# Design review: a nanobody against a TfoX N-terminal domain

The surface this nanobody covers, on a TfoX N-terminal domain-containing protein from Hyphomicrobiales, has two parts. In one, a short loop and a helix meet a strand tryptophan. In the other, strands and their connecting loops present aromatic rings, charged side chains and accessible backbone.

Target sequence: MDADGIREVFAEIMPVRVRRMFGGHGIYDGETMFALEAGGEIYLKVDTQTESHFVAVGAAPFTYSRNGEPFAMSYWRLPDEAFDDGEALRAWTALALAAARRVVRPVRRRASPVRARLP

Starting nanobody (VHH): QVQLVESGGGVVQPGRSLRLSCAASGFTLGLWNSGWYRQAPGKQRELVASIGGFGGFLYYADSVKGRFTISRDNSKNTMYLQMNSLKPEDTAVYYCAKAEHIFDPDSADVWGQGTQVTVSS

The predicted pose of the binder on its target:
């Protein structure tokens, strides 16, 4: 899927930035990568707070091979319903954006106590 | 909410065995890449062993290959580290973690509190 095709997928809910990556494309809201495209499939950022939604619909993570071994990423396949239903796409994308924003900024500098990166 | 808790550390003589446990709550451990790290006094934290989420990859540091075995019991949401033939240089605080990039401890977003392992006569 090319960058114009990716932008078209999201067109009814939000503008996205698309950057070419090895094996596909990164999909961004501003500077925040919330999805990726590989092999014509779209994968959404997932974290521990959103994992149950994806498990419930049988979504699987994007995996890549490293030395012949599969290695799962924290991007899980966008459910098929999202391609035919703009409200579904909006809901799944909201989960992805929330997860992506939590990962990028796990520690906030304003007023919040900062936990050391290692104990 | 989201938590990892290590247990099973202790003081043992060289050549003995220990089994560490890492119990997860608030998330499903088997869906994520996770592993065991250790930190000896005055040293940087190092990766010991890892197990990939969703049918993923196993890794062992060269210093522990053949002596340590990582495993996961998904029904108990718990990861284990079986440590055999322990040496004084294995003395460290052992941590379990969920990490996107197992070779980069800074990619870890959930850490346990740590359990002390001391190997001495």
């Amino acid at each position: 899927m090319d960058a114009d095709g990716i932008r078209e997928v999201f067109a009814e809910i939000m503008p996205v930035r698309v950057r070419r990556m090895f094996g596909g494309h990164g999909i961004y809201d501003g500077e925040t990568m919330f999805a990726l495209e590989a092999g014509g499939e779209i994968y959404l950022k997932v974290d521990t707070q959103t994992e149950s939604h994806f498990v419930a619909v049988g979504a699987a993570p994007f995996t890549y091979s490293r030395n012949g071994e599969p290695f799962a990423m924290s991007y899980w396949r966008l459910p098929d319903e999202a391609f035919d239903d703009g409200e579904a796409l909006r809901a799944w994308t909201a989960l992805a954006l929330a997860a992506a924003r939590r990962v990028v900024r796990p520690v906030r500098r304003r007023a919040s106590p900062v936990r050391a990166r290692l104990p | 909410q989201v938590q990892l808790v290590e247990s099973g550390g202790g003081v043992v003589q060289p050549g003995r065995s220990l089994r560490l446990s890492c119990a997860a709550s608030g998330f499903t451990l088997g869906l994520w890449n996770s592993g065991w790290y250790r930190q000896a006094p005055g040293k940087q934290r190092e990766l010991v062993a890892s197990i990939g989420g969703f049918g993923g990859f196993l890794y062992y540091a060269d210093s522990v290959k053949g002596r340590f075995t990582i495993s996961r019991d998904n029904s108990k949401n718990t990861m284990y580290l079986q440590m055999n033939s322990l040496k004084p240089e294995d003395t460290a605080v052992y941590y379990c973690a969920k990490a996107e990039h197992i070779f980069d401890p800074d990619s870890a977003d959930v850490w346990g509190q740590g359990t002390q392992v001391t190997v001495s006569s």

Numbering is sequential along each chain and follows no antibody scheme. All structures and binding effects here are computed rather than measured.

In the starting model, binder F27, T28, L31 and W32 of CDR1 cover the patch around target T48, E51 and W76, joined by binder K98. CDR2 lies against target A60, P61, E69 and F71, while CDR3 reaches target K45, R66 and S74. Each round makes substitutions in the template, meaning the best binder so far.

## The CDR2 aromatics and the loop at target T48

Round 1 builds F54→L and F57→S into the template, and the variant is predicted to be a far weaker binder. In the template, F54 rests on target A60 and P61, and F57 on target E69 and F71. Removing both rings plausibly costs nonpolar contact, but the variant has no reliable pose and the two effects cannot be separated.

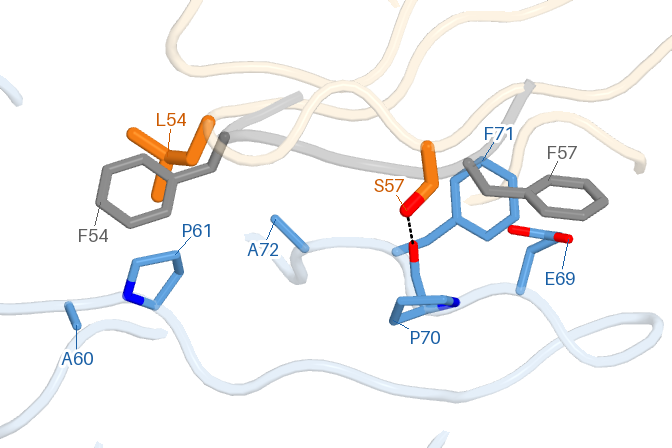
Binder F54→L and F57→S near target A60, P61, E69 and F71, with old side chains in gray, new ones in orange and target residues in blue. Dashes in these pictures mark polar contacts in a single prediction; the description keeps to bonds found in a majority of the models.

Round 2, F54→S with E100→D, is classed by the prediction as strongly affinity-reducing. Binder E100 forms a salt bridge with target K45 and a hydrogen bond to target S74. Aspartate keeps the charge with less reach, while serine offers little to replace a ring against target P61. Either could matter, and the new contacts are unresolved.

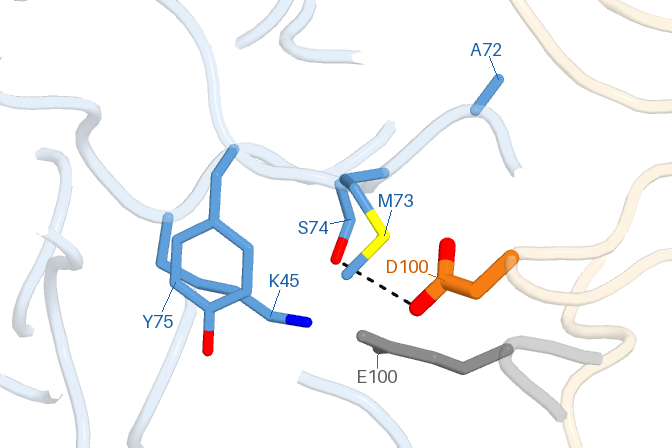
Binder E100→D beside target K45, M73 and S74.

In round 3, the complex carrying G26→L and F27→D is expected to hold far less tightly than the template's. Binder F27 lies against target T48, which G26 only grazes. The variant cannot be placed with confidence. A carboxylate may be a poor partner for the threonine's methyl group, or leucine may restrict a backbone that glycine leaves flexible.

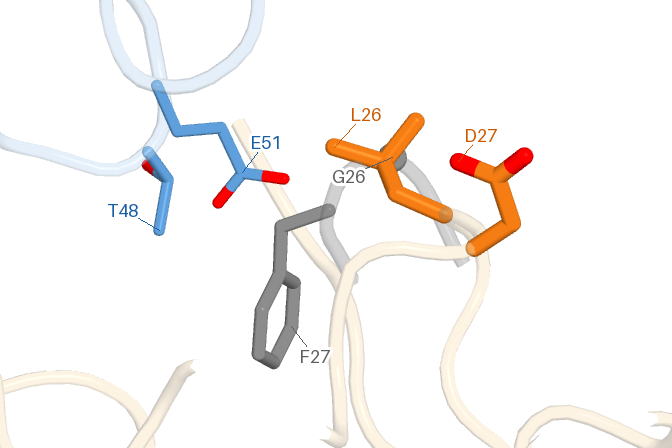
Binder G26→L and F27→D, overlaid on the template's pose, with target T48 and E51.

Round 4 compares F27→N and D106→A with the template, and the computed result is far worse. No dependable pose emerges. Binder D106 has no steady target contact to lose, so suspicion falls on replacing the ring at target T48 with a small amide, although that change is not isolated.

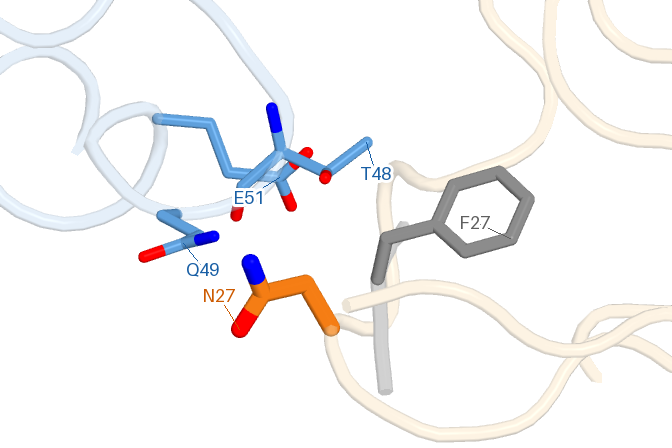
Binder F27→N, overlaid on the template's pose, with target T48, Q49 and E51.

Round 5 introduces G26→R and F57→M, giving a weaker predicted binder. Arginine adds bulk and charge at the fringe of target T48, and flexible methionine replaces the ring on target E69 and F71. The variant's placement is uncertain, so the contacts do not say which is responsible.

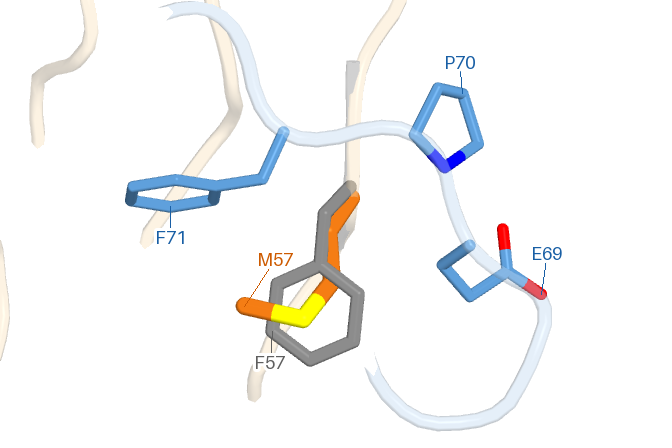
Binder F57→M, overlaid on the template's pose, with target E69, P70 and F71.

## The target helix and neighbouring contact loops

Round 6, N33→Q, is predicted to reduce affinity sharply. Binder N33 hydrogen-bonds to the backbone of target A72. Glutamine carries the same amide one methylene further out, yet yields no trustworthy pose. The likely lesson is that a bond to backbone leaves little freedom in side-chain length.

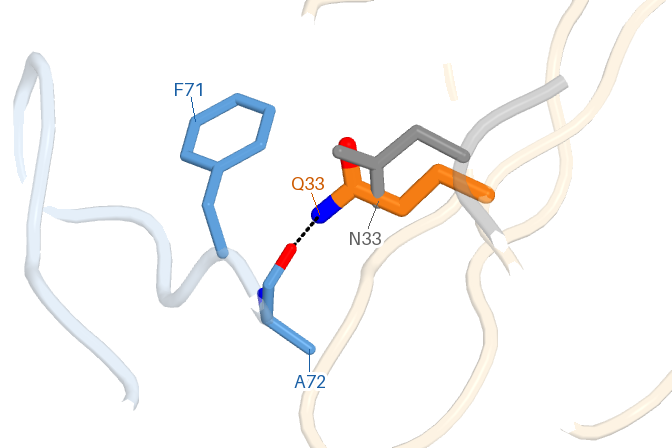
Binder N33→Q beside target F71 and A72.

In round 7, the L31→K complex is modelled as far less tight than the template's. Binder L31 nestles against target E51 and V55 on the helix and target W76 on a strand. Lysine might seem a partner for that glutamate, but no settled pose supports the pairing. Putting a charge against valine and tryptophan probably costs too much.

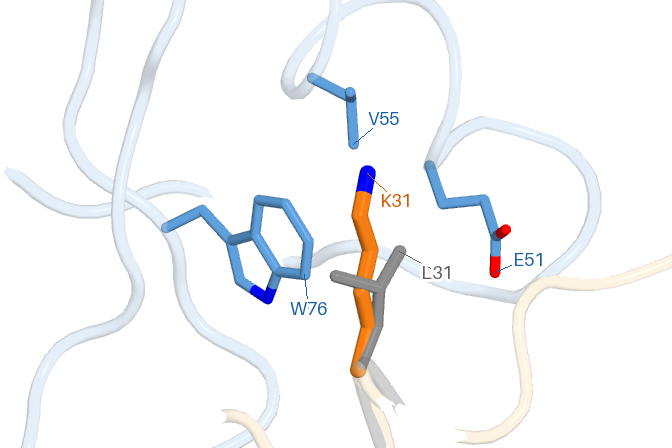
Binder L31→K, overlaid on the template's pose, with target E51, V55 and W76.

Round 8 sets G56→K and K98→A against the template, and predicted binding is far worse. Binder G56 just brushes target P70, while K98 leans on target T48. Alanine may be too short to keep that contact, or the new lysine may disturb CDR2, but the pose is too uncertain to tell. The starting design remains the template.

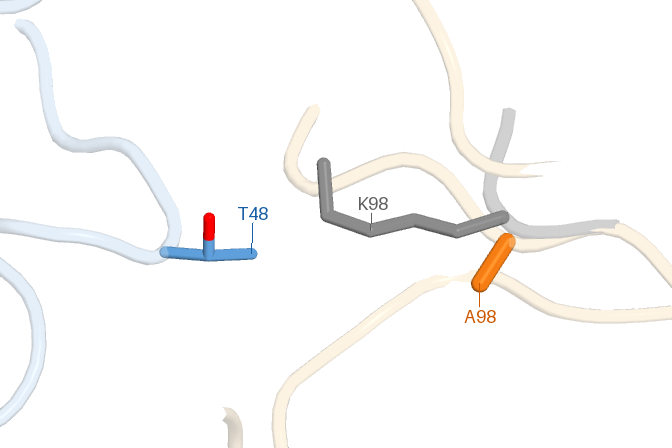
Binder K98→A, overlaid on the template's pose, with target T48.

## The target strands and the CDR1 patch

Round 9 builds in F57→S and H101→F, and the variant is predicted to be a far stronger binder. Binder H101 has no steady contact, whereas F101 packs against target Y64, a natural partner for a nonpolar ring. Binder S57 still touches target E69 and F71 and adds a hydrogen bond to that glutamate. The pose shifts, with binder E100 giving up its salt bridge to target K45 and settling against target M73 and S74.

Neither substitution can take sole credit. Still, S57 is compatible with a good prediction, which hints that F54→L is the problem in round 1. Both S57 and F101 enter the template.

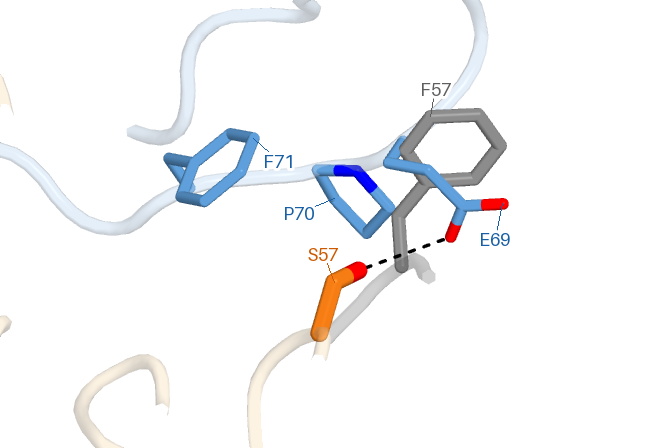
Binder F57→S beside target E69, P70 and F71.

Round 10, T28→S, is computed to be strongly affinity-reducing. Binder T28 hydrogen-bonds to target E51 through both backbone and side chain. Serine retains those groups, so the bonds alone do not explain the loss or the lack of a clear pose. Threonine's methyl branch may hold the hydroxyl in position.

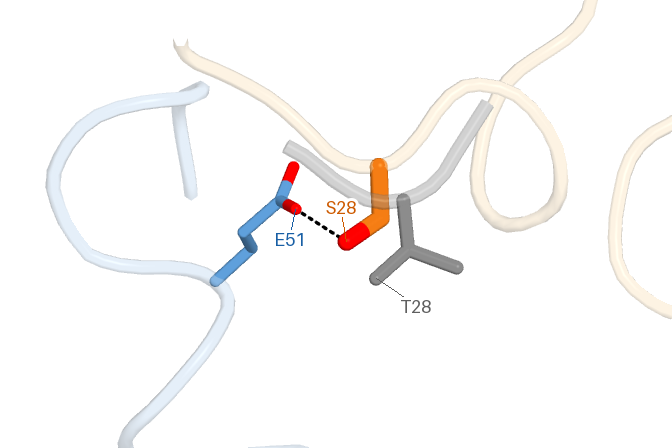
Binder T28→S beside target E51.

In round 11, the complex with F27→R and D106→Y is expected to be far less tight than the template's. Binder F27 covers target T48, and D106 only skims target R115. The variant's contacts cannot be assigned. Acidic, neutral polar and basic replacements of F27 have now all fared badly, though always alongside another substitution.

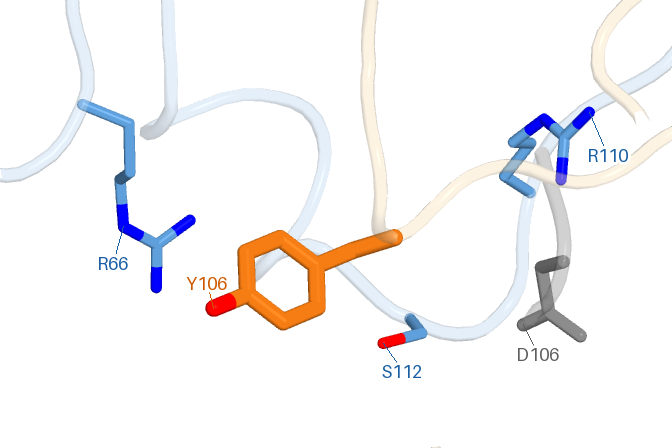
Binder D106→Y, overlaid on the template's pose, with target R66, R110 and S112.

Round 12 tests W32→N against the template, with a far worse predicted result. Binder W32 spans target V46, D47, T48, S74 and W76 and hydrogen-bonds to target E51. An indole combines a broad face with a hydrogen-bond donor. Asparagine can donate but presumably cannot fill the space, and the variant finds no convincing pose.

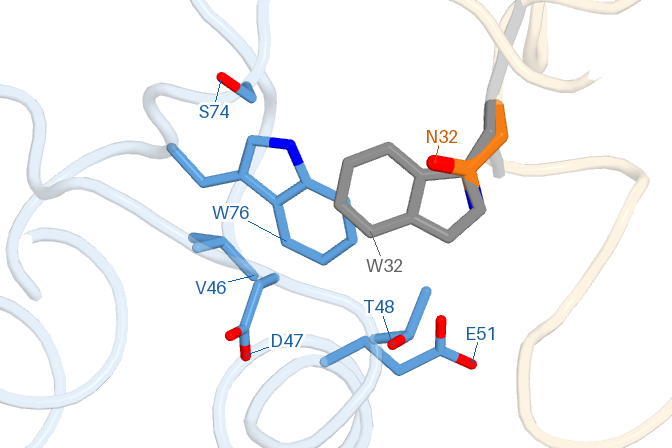
Binder W32→N, overlaid on the template's pose, with target V46, D47, T48, E51, S74 and W76.

## The CDR3 and CDR2 contacts

Round 13 introduces F103→E, producing a stronger predicted binder. Binder F103 lies along target R66. Glutamate keeps that packing and adds a salt bridge, so charge pairing is the likely benefit. Elsewhere, binder N33 gains contact with target F71, binder Y59 meets target R66, and the backbone of binder I102 hydrogen-bonds to target Y64. E103 is carried forward.

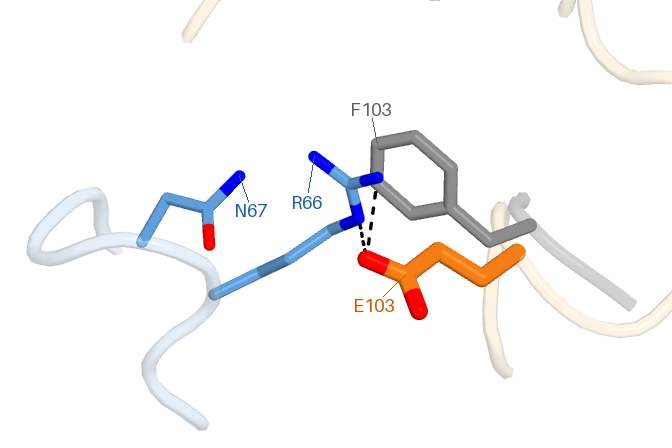
Binder F103→E beside target R66 and N67.

Round 14, K98→Q, is predicted to lower affinity greatly. Binder K98 rests against target T48 without a salt bridge to the target, and the glutamine variant has no secure placement. That modest contact hardly explains so large an effect. Lysine's length or charge may support the loop's shape, which would also fit round 8.

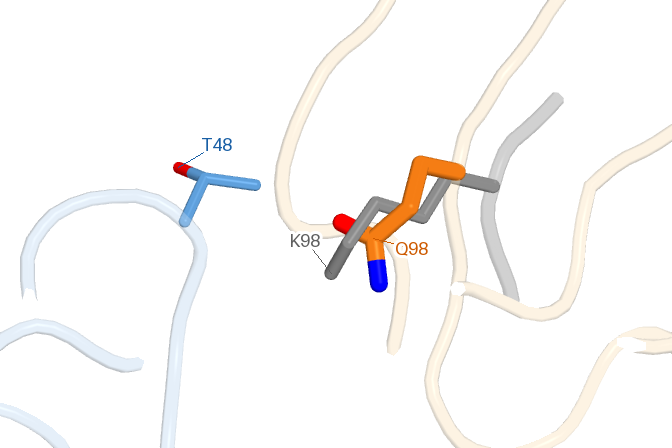
Binder K98→Q beside target T48.

In round 15, the complex with Y59→L and F101→Q is modelled as less tight than the template's. Binder Y59 packs against and hydrogen-bonds to target R66, and binder F101 sits on target Y64. Neither replacement keeps a steady contact. The pose shifts, drawing binder N33 and S57 off target F71 and binder E100 off target M73. One or both rings may therefore help seat the neighbouring residues.

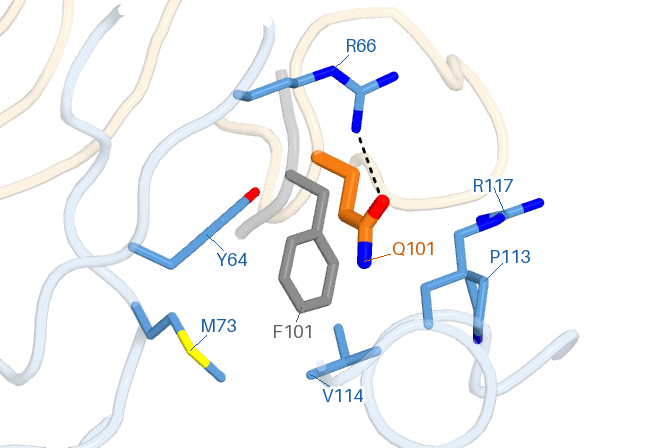
Binder F101→Q with target residues including Y64, R66 and M73.

Round 16 compares D106→L with the template, and predicted binding is about equivalent. Neither side chain steadily touches the target, which probably explains the tolerance. Binder S57 loses its hydrogen bond and packing with target E69 at no evident net cost. The template keeps D106.

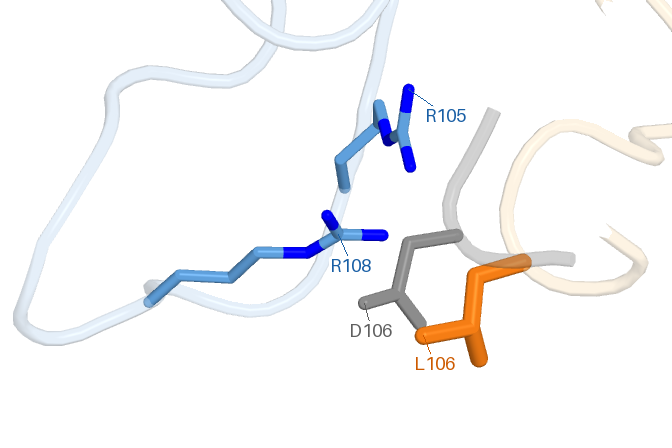
Binder D106→L with target R105 and R108.

Round 17 builds in G55→S and L58→T, and the variant is the stronger predicted binder. Neither original residue has a steady contact. Binder S55 now hydrogen-bonds to the backbone of target P70, while T58 only brushes target E69 and F71. New packing joins binder N33 to target A72, binder S57 to target P70 and binder Y59 to target N67. A small hydroxyl reaching exposed backbone is a plausible cause, though T58 may contribute. Both substitutions join the template.

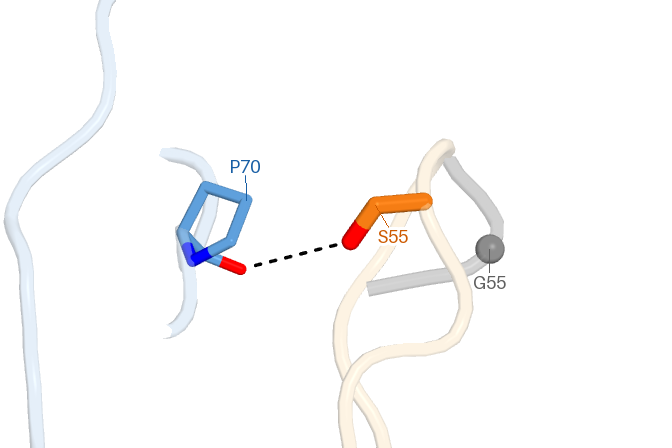
Binder G55→S beside target P70.

Round 18, G53→I with F101→V, is classed as strongly affinity-reducing in the prediction. Binder G53 lightly touches target A72, and binder F101 lies against target Y64 and M73. Isoleucine may crowd the former site and valine may fall short of the latter, but there is no reliable pose to check either idea. The template is unchanged.

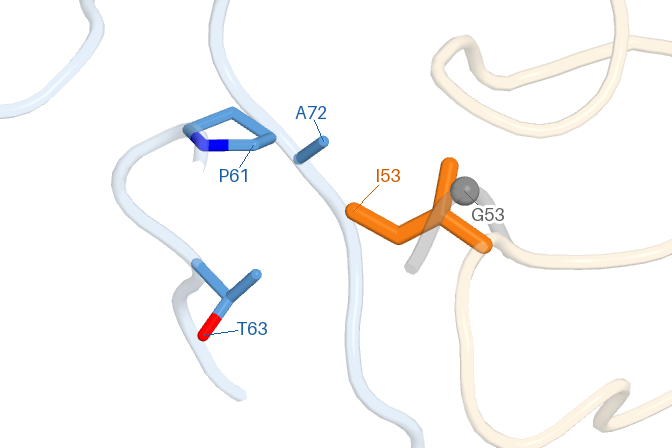
Binder G53→I beside target P61, T63 and A72.

## The interface as a whole

The best design of the series is the round 17 variant, carrying G55→S, F57→S, L58→T, H101→F and F103→E. It is predicted to bind far better than the start, and its interface is modelled with confidence.

Final sequence: QVQLVESGGGVVQPGRSLRLSCAASGFTLGLWNSGWYRQAPGKQRELVASIGGFSGSTYYADSVKGRFTISRDNSKNTMYLQMNSLKPEDTAVYYCAKAEFIEDPDSADVWGQGTQVTVSS

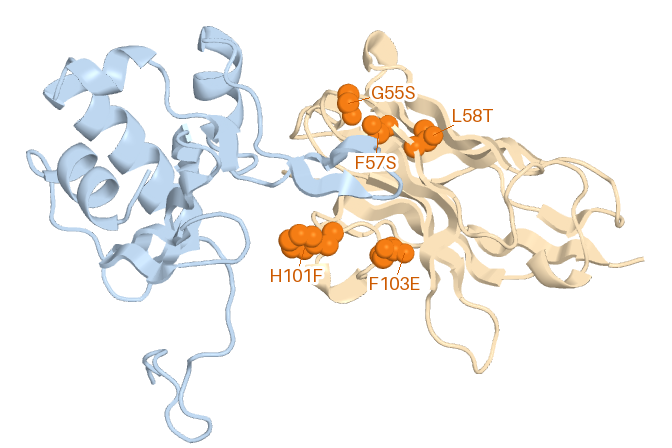
The final complex, with the target in pale blue, the binder in pale orange and side chains that differ from the start as orange spheres.

Around target T48, E51, V55 and W76, the predictions favor a binder with threonine at 28 for hydrogen bonding, nonpolar leucine at 31, broad tryptophan at 32 and lysine at 98. At the backbone of target A72 they favor the short amide of binder N33. Single substitutions support each of these choices, while the case for keeping binder F27 and F54 rests on paired ones.

Along target Y64 to S74, the predictions favor an acidic side chain at binder position 103, facing target R66. With less certain individual credit, they also favor aromatic rings at binder 59 and 101, small hydroxyl side chains at binder 55 and 57 beside target P70, and binder E100 against target S74. Binder position 106 tolerates leucine without gain. The changes to avoid, as modelled, are a positive charge at binder 31, polar or smaller replacements for the rings at 27, 32, 54, 59 and 101, and even the seemingly conservative T28→S and N33→Q.